Scientist: Our target is YybR, a putative bacterial HTH-type transcriptional regulator: MEQEIKAEASLQGKPDTVSPDTCPVRRTLEILSGKWRSRILYELCQKPSYRFGELKKAIPKITNTMLTSTLRDLEELGIVTREQFNEIPPHVEYSLTDKGRALFPIFVEMAKWGEAYL

The starting nanobody is: QVQLVESGGGSVQAGGSLRLSCAASGNLSSIRGMGWFRQAPGKEREGVAALNTGDGKTYYADSVKGRFTVSLDNAKNTVYLQMNSLKPEDTALYYCAASYFGRLGDFGNERLWGYWGQGTQVTVSA

In silico complex, binder last:
């Protein structure tokens, strides 16, 4: 009788189907993946809110289409919030949610690692 | 990569003044915020003051507003904390800290600060 299998089976999962894709570290890295998500998040850390044009100026190589789609993705993830101000003309500002700001200690540690090893 | 060295601590009577200095060195190109924290014996470390190095905006804990002033000398890479009208409750170990982030509205959250000095003692006697 294979007692090692019993210990793993206590989790009620299929051990061979458990993959790195369900790992919280991997899932977090996928949220941050790509050139633009982390770059946009970095800019949003610098002041309380941004207009679209301000972000575009801060990230000059991003296209309008890519900035729009990335902000939408981050909004759907609950990391960025979009607020419309009813002025004449109306304008929109982007800022970080509490969930978005919770990533920043992770960014601090990543930066320290990069400075030490890269 | 960033080193912070505090100086200027000491003992003073209530009502007196002290000026703390924090000399920053190393790769400062990514630093967007500088700040001061303090920790009294038996208490949690708390934010005192912070400064955005890009636009110079300053932030203060309510307990020190009007008495303390944070400032930056860019030429010397040195941040200062001018402490006036000192009270015994200001007695603490004072730390300089540096941040990659310029959004400092919640500067008291220690997790946002990547670099820390070793601290300088301030003692205010009644």
């Amino acid at each position: 009788m294979e007692q090692e299998i019993k210990a793993e089976a206590s989790l009620q999962g299929k051990p061979d189907t458990v993959s790195p894709d369900t790992c919280p570290v991997r899932r977090t890295l996928e949220i941050l993946s790509g050139k633009w998500r982390s770059r946009i998040l970095y800019e949003l850390c610098q002041k309380p809110s941004y207009r679209f044009g301000e972000l575009k100026k801060a990230i000059p190589k991003i296209t309008n289409t890519m900035l729009t789609s990335t902000l939408r993705d981050l909004e759907e993830l609950g990391i960025v919030t979009r607020e419309q101000f009813n002025e004449i003309p109306p304008h929109v500002e982007y800022s970080l949610t509490d969930k978005g700001r919770a990533l920043f200690p992770i960014f601090v540690e990543m930066a320290k690692w990069g400075e030490a090893y890269l | 990569q960033v080193q912070l060295v505090e100086s200027g601590g000491g003992s003073v009577q209530a009502g007196g003044s002290l000026r703390l200095s924090c000399a920053a060195s190393g790769n400062l190109s990514s630093i967007r915020g500088m700040g001061w924290f303090r920790q009294a014996p038996g208490k949690e470390r708390e934010g005192v003051a912070a400064l955005n190095t890009g636009d110079g905006k300053t932030y203060y804990a309510d307990s020190v507003k009007g008495r303390f002033t944070v400032s930056l000398d860019n030429a010397k890479n040195t941040v200062y904390l001018q402490m006036n009208s000192l009270k015994p409750e200001d007695t603490a170990l004072y730390y300089c800290a540096a941040s990659y982030f310029g959004r400092l509205g919640d500067f008291g959250n220690e997790r946002l600060w990547g670099y820390w000095g070793q601290g300088t003692q301030v003692t205010v006697s009644a």

How does it sit?

Colleague: Mostly through CDR3, numbering sequentially along each chain. Binder F101 lies against target C45, F104, F107 and V108, while binder G102 and R103 hydrogen-bond through their backbone around C45 and Q46. Binder Y100 and Y115 hydrogen-bond to target E115, and binder D106 forms a salt bridge with target R101. All structures and binding effects here are computed, not measured.

Scientist: Should the first trial, G102L in CDR3, be considered a downgrade?

Colleague: Yes, a predicted downgrade. Glycine's backbone hydrogen-bonds to target Q46, and the leucine variant has no reliable pose. This spot may need glycine's small size or flexibility.

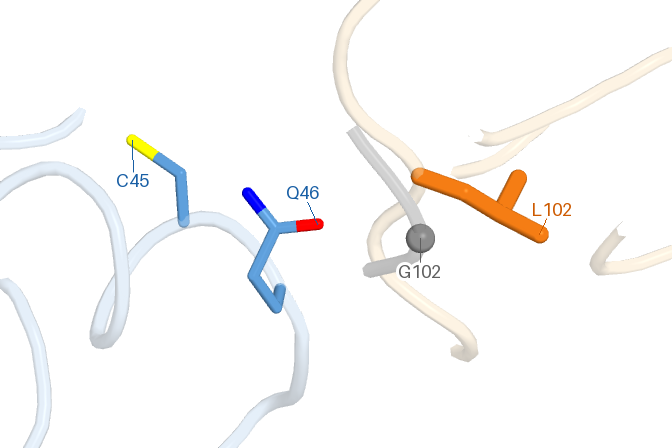
G102L beside target C45 and Q46, with the old side chain gray, the new one orange and target residues blue. The close-ups each come from a single predicted structure, whose polar contacts are dashed; the text counts only contacts that most of the models share.

Scientist: Is F101G, also in CDR3, worse at binding than the parent sequence?

Colleague: Yes, far worse in the prediction. No dependable pose emerges, but losing the ring presumably empties the hydrophobic patch formed by target C45, F104, F107 and V108.

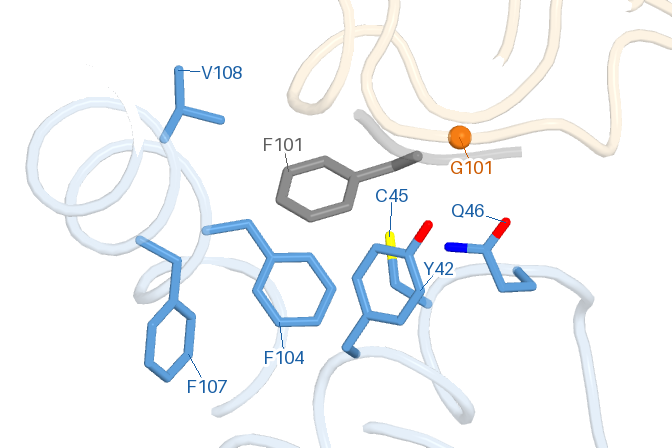
F101G with target Y42, C45, Q46, F104, F107 and V108.

Scientist: Does R111I in CDR3 cost us anything?

Colleague: Yes, a great deal of predicted binding. Arginine rests against target P105, and a shorter, branched isoleucine may not reach it. The variant's placement is too uncertain to tell.

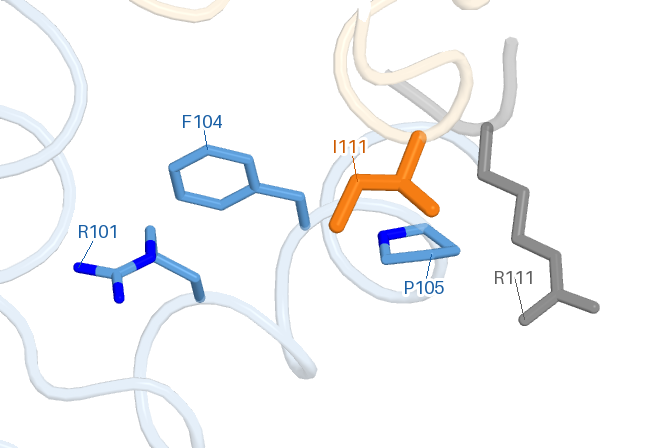
R111I with target R101, F104 and P105.

Scientist: Does N52D in CDR2 improve affinity?

Colleague: No, predicted affinity drops. Asparagine only grazes target Q46, and the variant cannot be placed with confidence, so the contacts leave this unexplained.

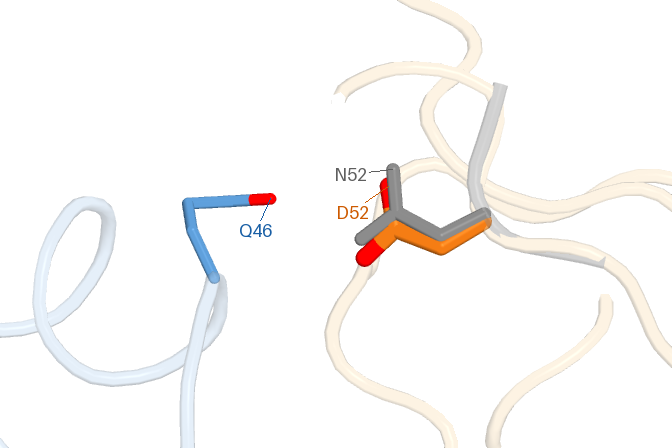
N52D laid onto the earlier design's pose, with target Q46.

Scientist: Sort S30L in CDR1: stronger, weaker or no change?

Colleague: Essentially no predicted change. Serine has no consistent contact, and leucine merely brushes target Y42. Binder Q1 gains a backbone hydrogen bond to target E115, while binder Y100 loses target V108. The parent sequence stays.

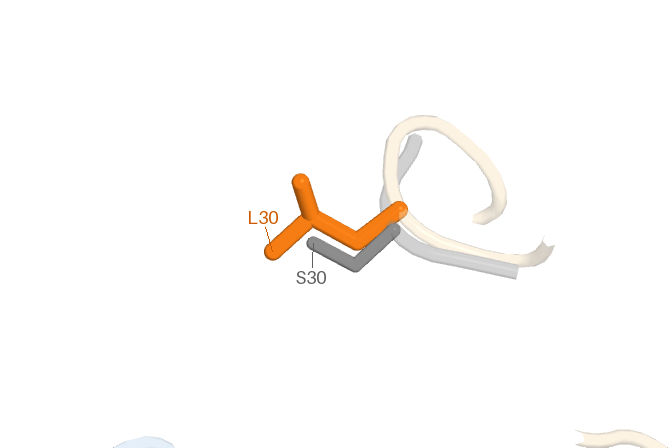
S30L, with no target residue close enough to draw.

Scientist: I only have budget for improvements. Does Y100H in CDR3 qualify?

Colleague: It doesn't; modelled binding goes down. Tyrosine covers target V108 and A111 while hydrogen-bonding to E115. The smaller histidine may cover less, though its pose is unresolved.

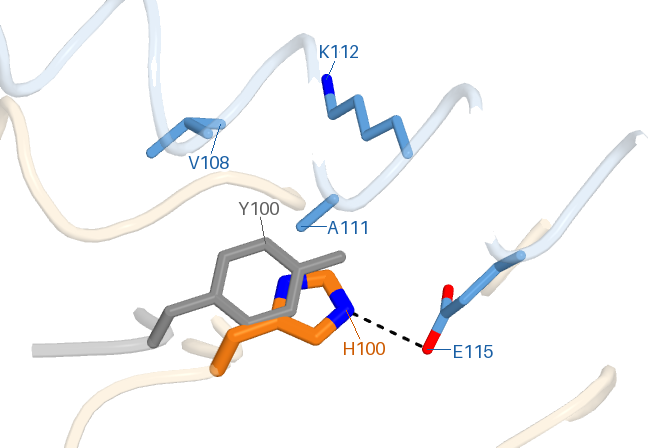
Y100H with target V108, A111, K112 and E115.

Scientist: Would R103N in CDR3 be a downgrade?

Colleague: No, a predicted upgrade, and it becomes the parent sequence. Arginine lies along target Q46, K47 and P48, but brings its positive charge near target R101. Asparagine removes that likely repulsion, keeps the backbone pairing, and hydrogen-bonds to the backbone of target L44 and K47. Binder N52 and G102 also gain bonds to the backbone of target Q46 and C45, respectively. A short, neutral amide seems to suit this helix end.

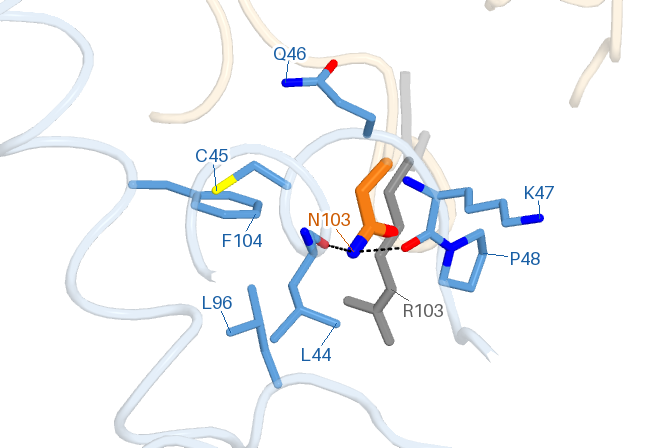
R103N with target L44, C45, Q46, K47, P48, L96 and F104.

Scientist: Is Y100H worse against this new parent sequence?

Colleague: Yes, it is predicted to be worse. Histidine touches target A111 and hydrogen-bonds to E115, but loses tyrosine's contact with V108. Binder N52 and N103 also lose their bonds to the backbone of target Q46 and L44, suggesting the disturbance spreads.

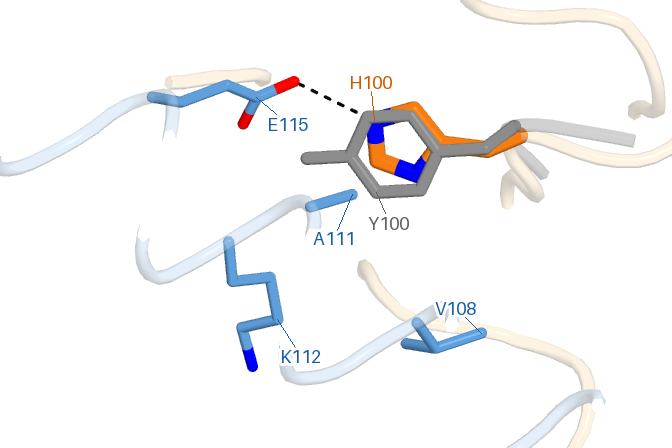
Y100H in the R103N background, with target V108, A111, K112 and E115.

Scientist: Does R32L in CDR1 cost any binding?

Colleague: Yes, the computed loss is large. Arginine hydrogen-bonds to target Y42, which leucine's side chain cannot do; it just skims Q46. Binder N52's bond to target Q46 also disappears. This edge apparently prefers a long, polar residue.

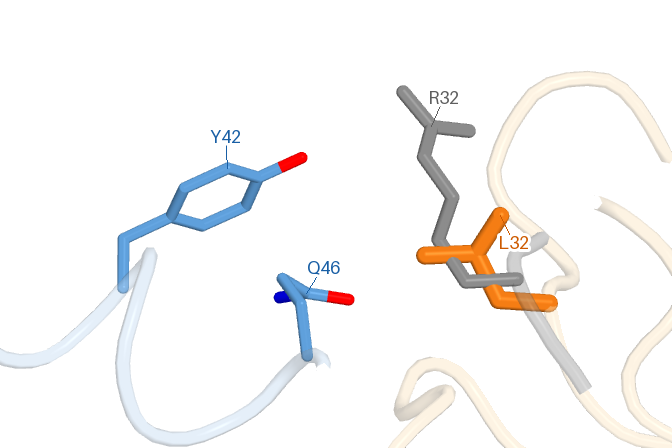
R32L with target Y42 and Q46.

Scientist: Could you tell me whether Y100Q improves affinity?

Colleague: No, predicted affinity drops sharply. Glutamine hydrogen-bonds to target E115 but gives up tyrosine's packing on V108, A111 and E115, and binder F101's new contact with target Y42 doesn't compensate. Together with histidine, this suggests that a hydrogen bond cannot replace the large ring.

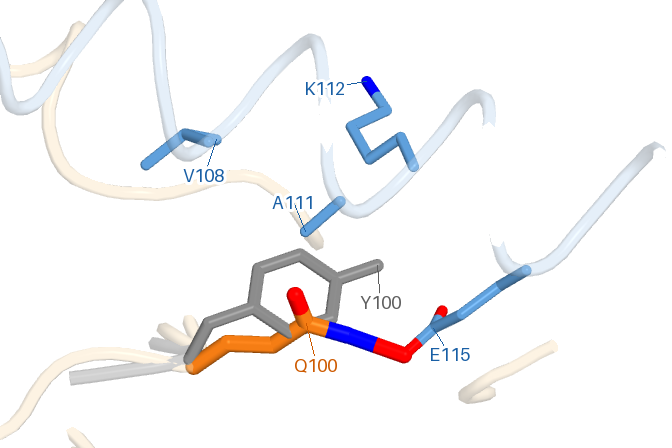
Y100Q with target V108, A111, K112 and E115.

Scientist: Which bin for G105L in CDR3: stronger, weaker or unchanged?

Colleague: A much stronger predicted binder, so it joins R103N in the parent sequence. Glycine makes no lasting contact, whereas leucine settles against target P48, probably burying nonpolar surface on the proline ring. Binder D106 also recovers its salt bridge with target R101.

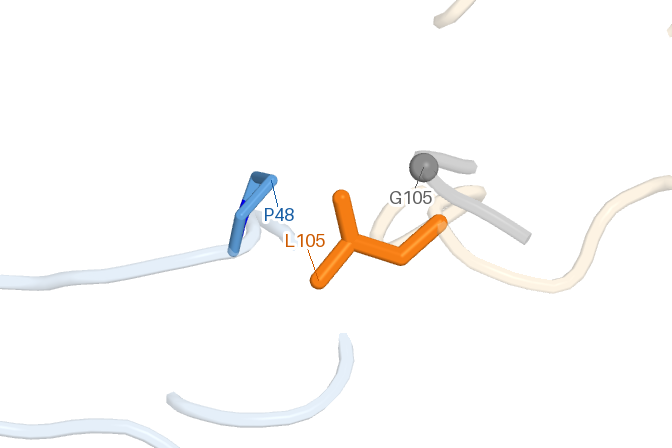
G105L with target P48.

Scientist: Does G114F in CDR3 earn a place in the budget?

Colleague: It doesn't; expected binding goes down. Phenylalanine trades glycine's backbone hydrogen bond to target K112 for packing on K112 and E115. Binder L105 gains target R101, but binder Y100 loses its packing on V108 and E115, and N103 its backbone bond with Q46. The added bulk seems to displace useful neighbors.

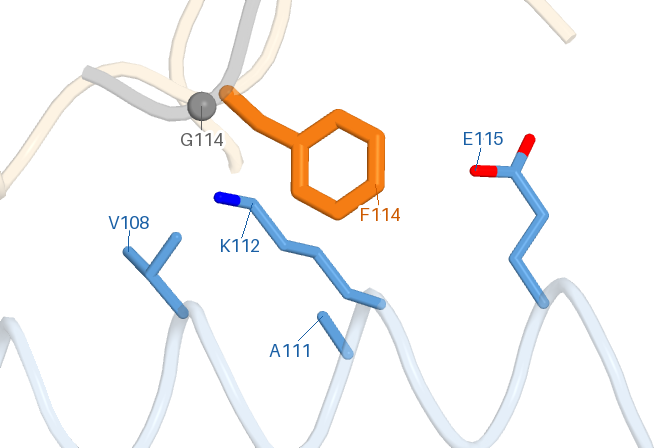
G114F with target V108, A111, K112 and E115.

Scientist: Should we count L112N in CDR3 as a downgrade?

Colleague: No, the models make it an upgrade, and the parent sequence takes it on. Leucine and asparagine both lie against target F104, and binder L105 gains contact with target R101. The loop may settle differently, but the contacts don't clearly explain the gain.

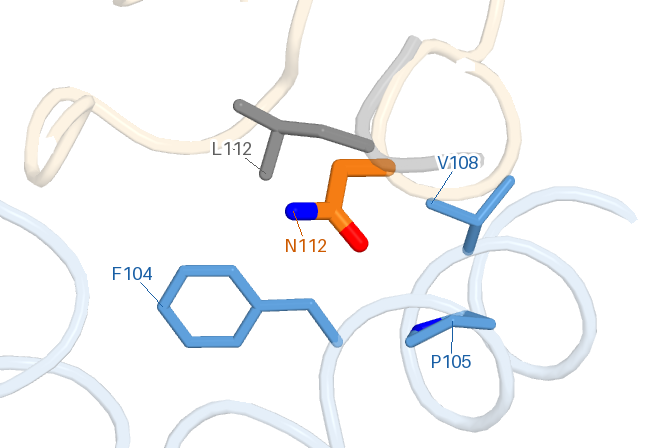
L112N with target F104, P105 and V108.

Scientist: Is G114D worse than that parent sequence?

Colleague: Yes, predicted to be far worse. Glycine now only grazes target V108 and K112, while aspartate presses a charge against nonpolar V108. Binder Y100 gains target K112 and binder N103 gains P48, but N103 loses its bond to L44 and its packing on C45 and F104. As with phenylalanine, a side chain here appears to shift the loop.

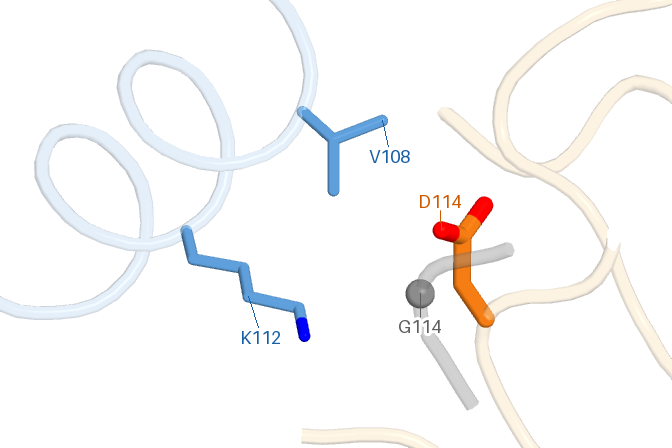
G114D with target V108 and K112.

Scientist: Does G102L cost us anything in this background?

Colleague: Yes, predicted binding falls steeply. Leucine touches target Q46, but glycine's backbone hydrogen bonds to C45 and Q46 vanish, as does binder N52's bond to Q46. The side chain probably keeps the backbone from approaching closely.

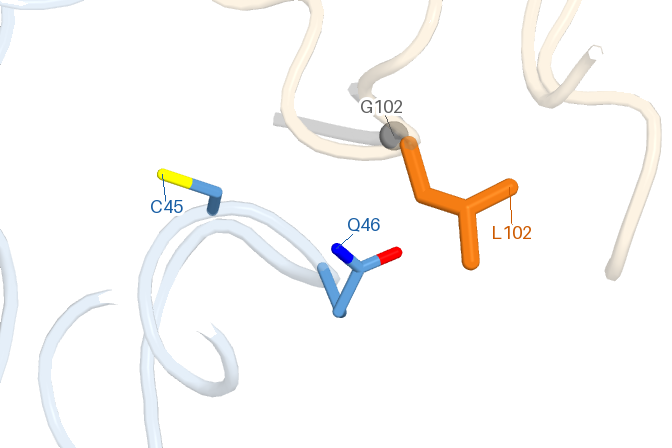
G102L in the R103N+G105L+L112N background, with target C45 and Q46.

Scientist: Which design is best overall?

Colleague: R103N+G105L+L112N, with a confidently modelled interface and far better predicted binding than the start: QVQLVESGGGSVQAGGSLRLSCAASGNLSSIRGMGWFRQAPGKEREGVAALNTGDGKTYYADSVKGRFTVSLDNAKNTVYLQMNSLKPEDTALYYCAASYFGNLLDFGNERNWGYWGQGTQVTVSA

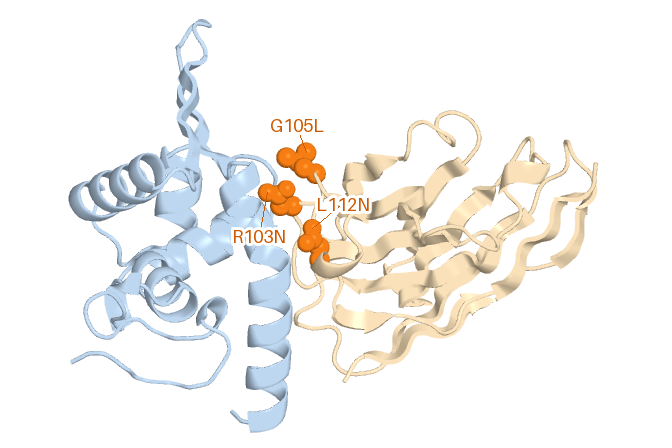
The whole final complex, with the target pale blue, the binder pale orange and the side chains that differ from the start as orange spheres.

Scientist: So what does this target want from a binder?

Colleague: The predictions favor large aromatics at the center: binder F101 on target C45, F104, F107 and V108, and binder Y100 across target V108, A111 and E115. Beside them, they favor glycine at binder 102 and a neutral amide at 103, hydrogen-bonding to the target backbone around L44 and C45. Binder 105 suits a hydrophobic side chain against target P48, with binder D106 pairing with target R101. They also prefer asparagine at binder 52 and 112, and arginine at 32 and 111, though the reasons are less certain.

The predictions argue against shrinking either central aromatic, adding side chains at binder 102 or 114, and bringing positive charge near target R101. Extra packing tends not to pay when it costs the loop its backbone hydrogen bonds.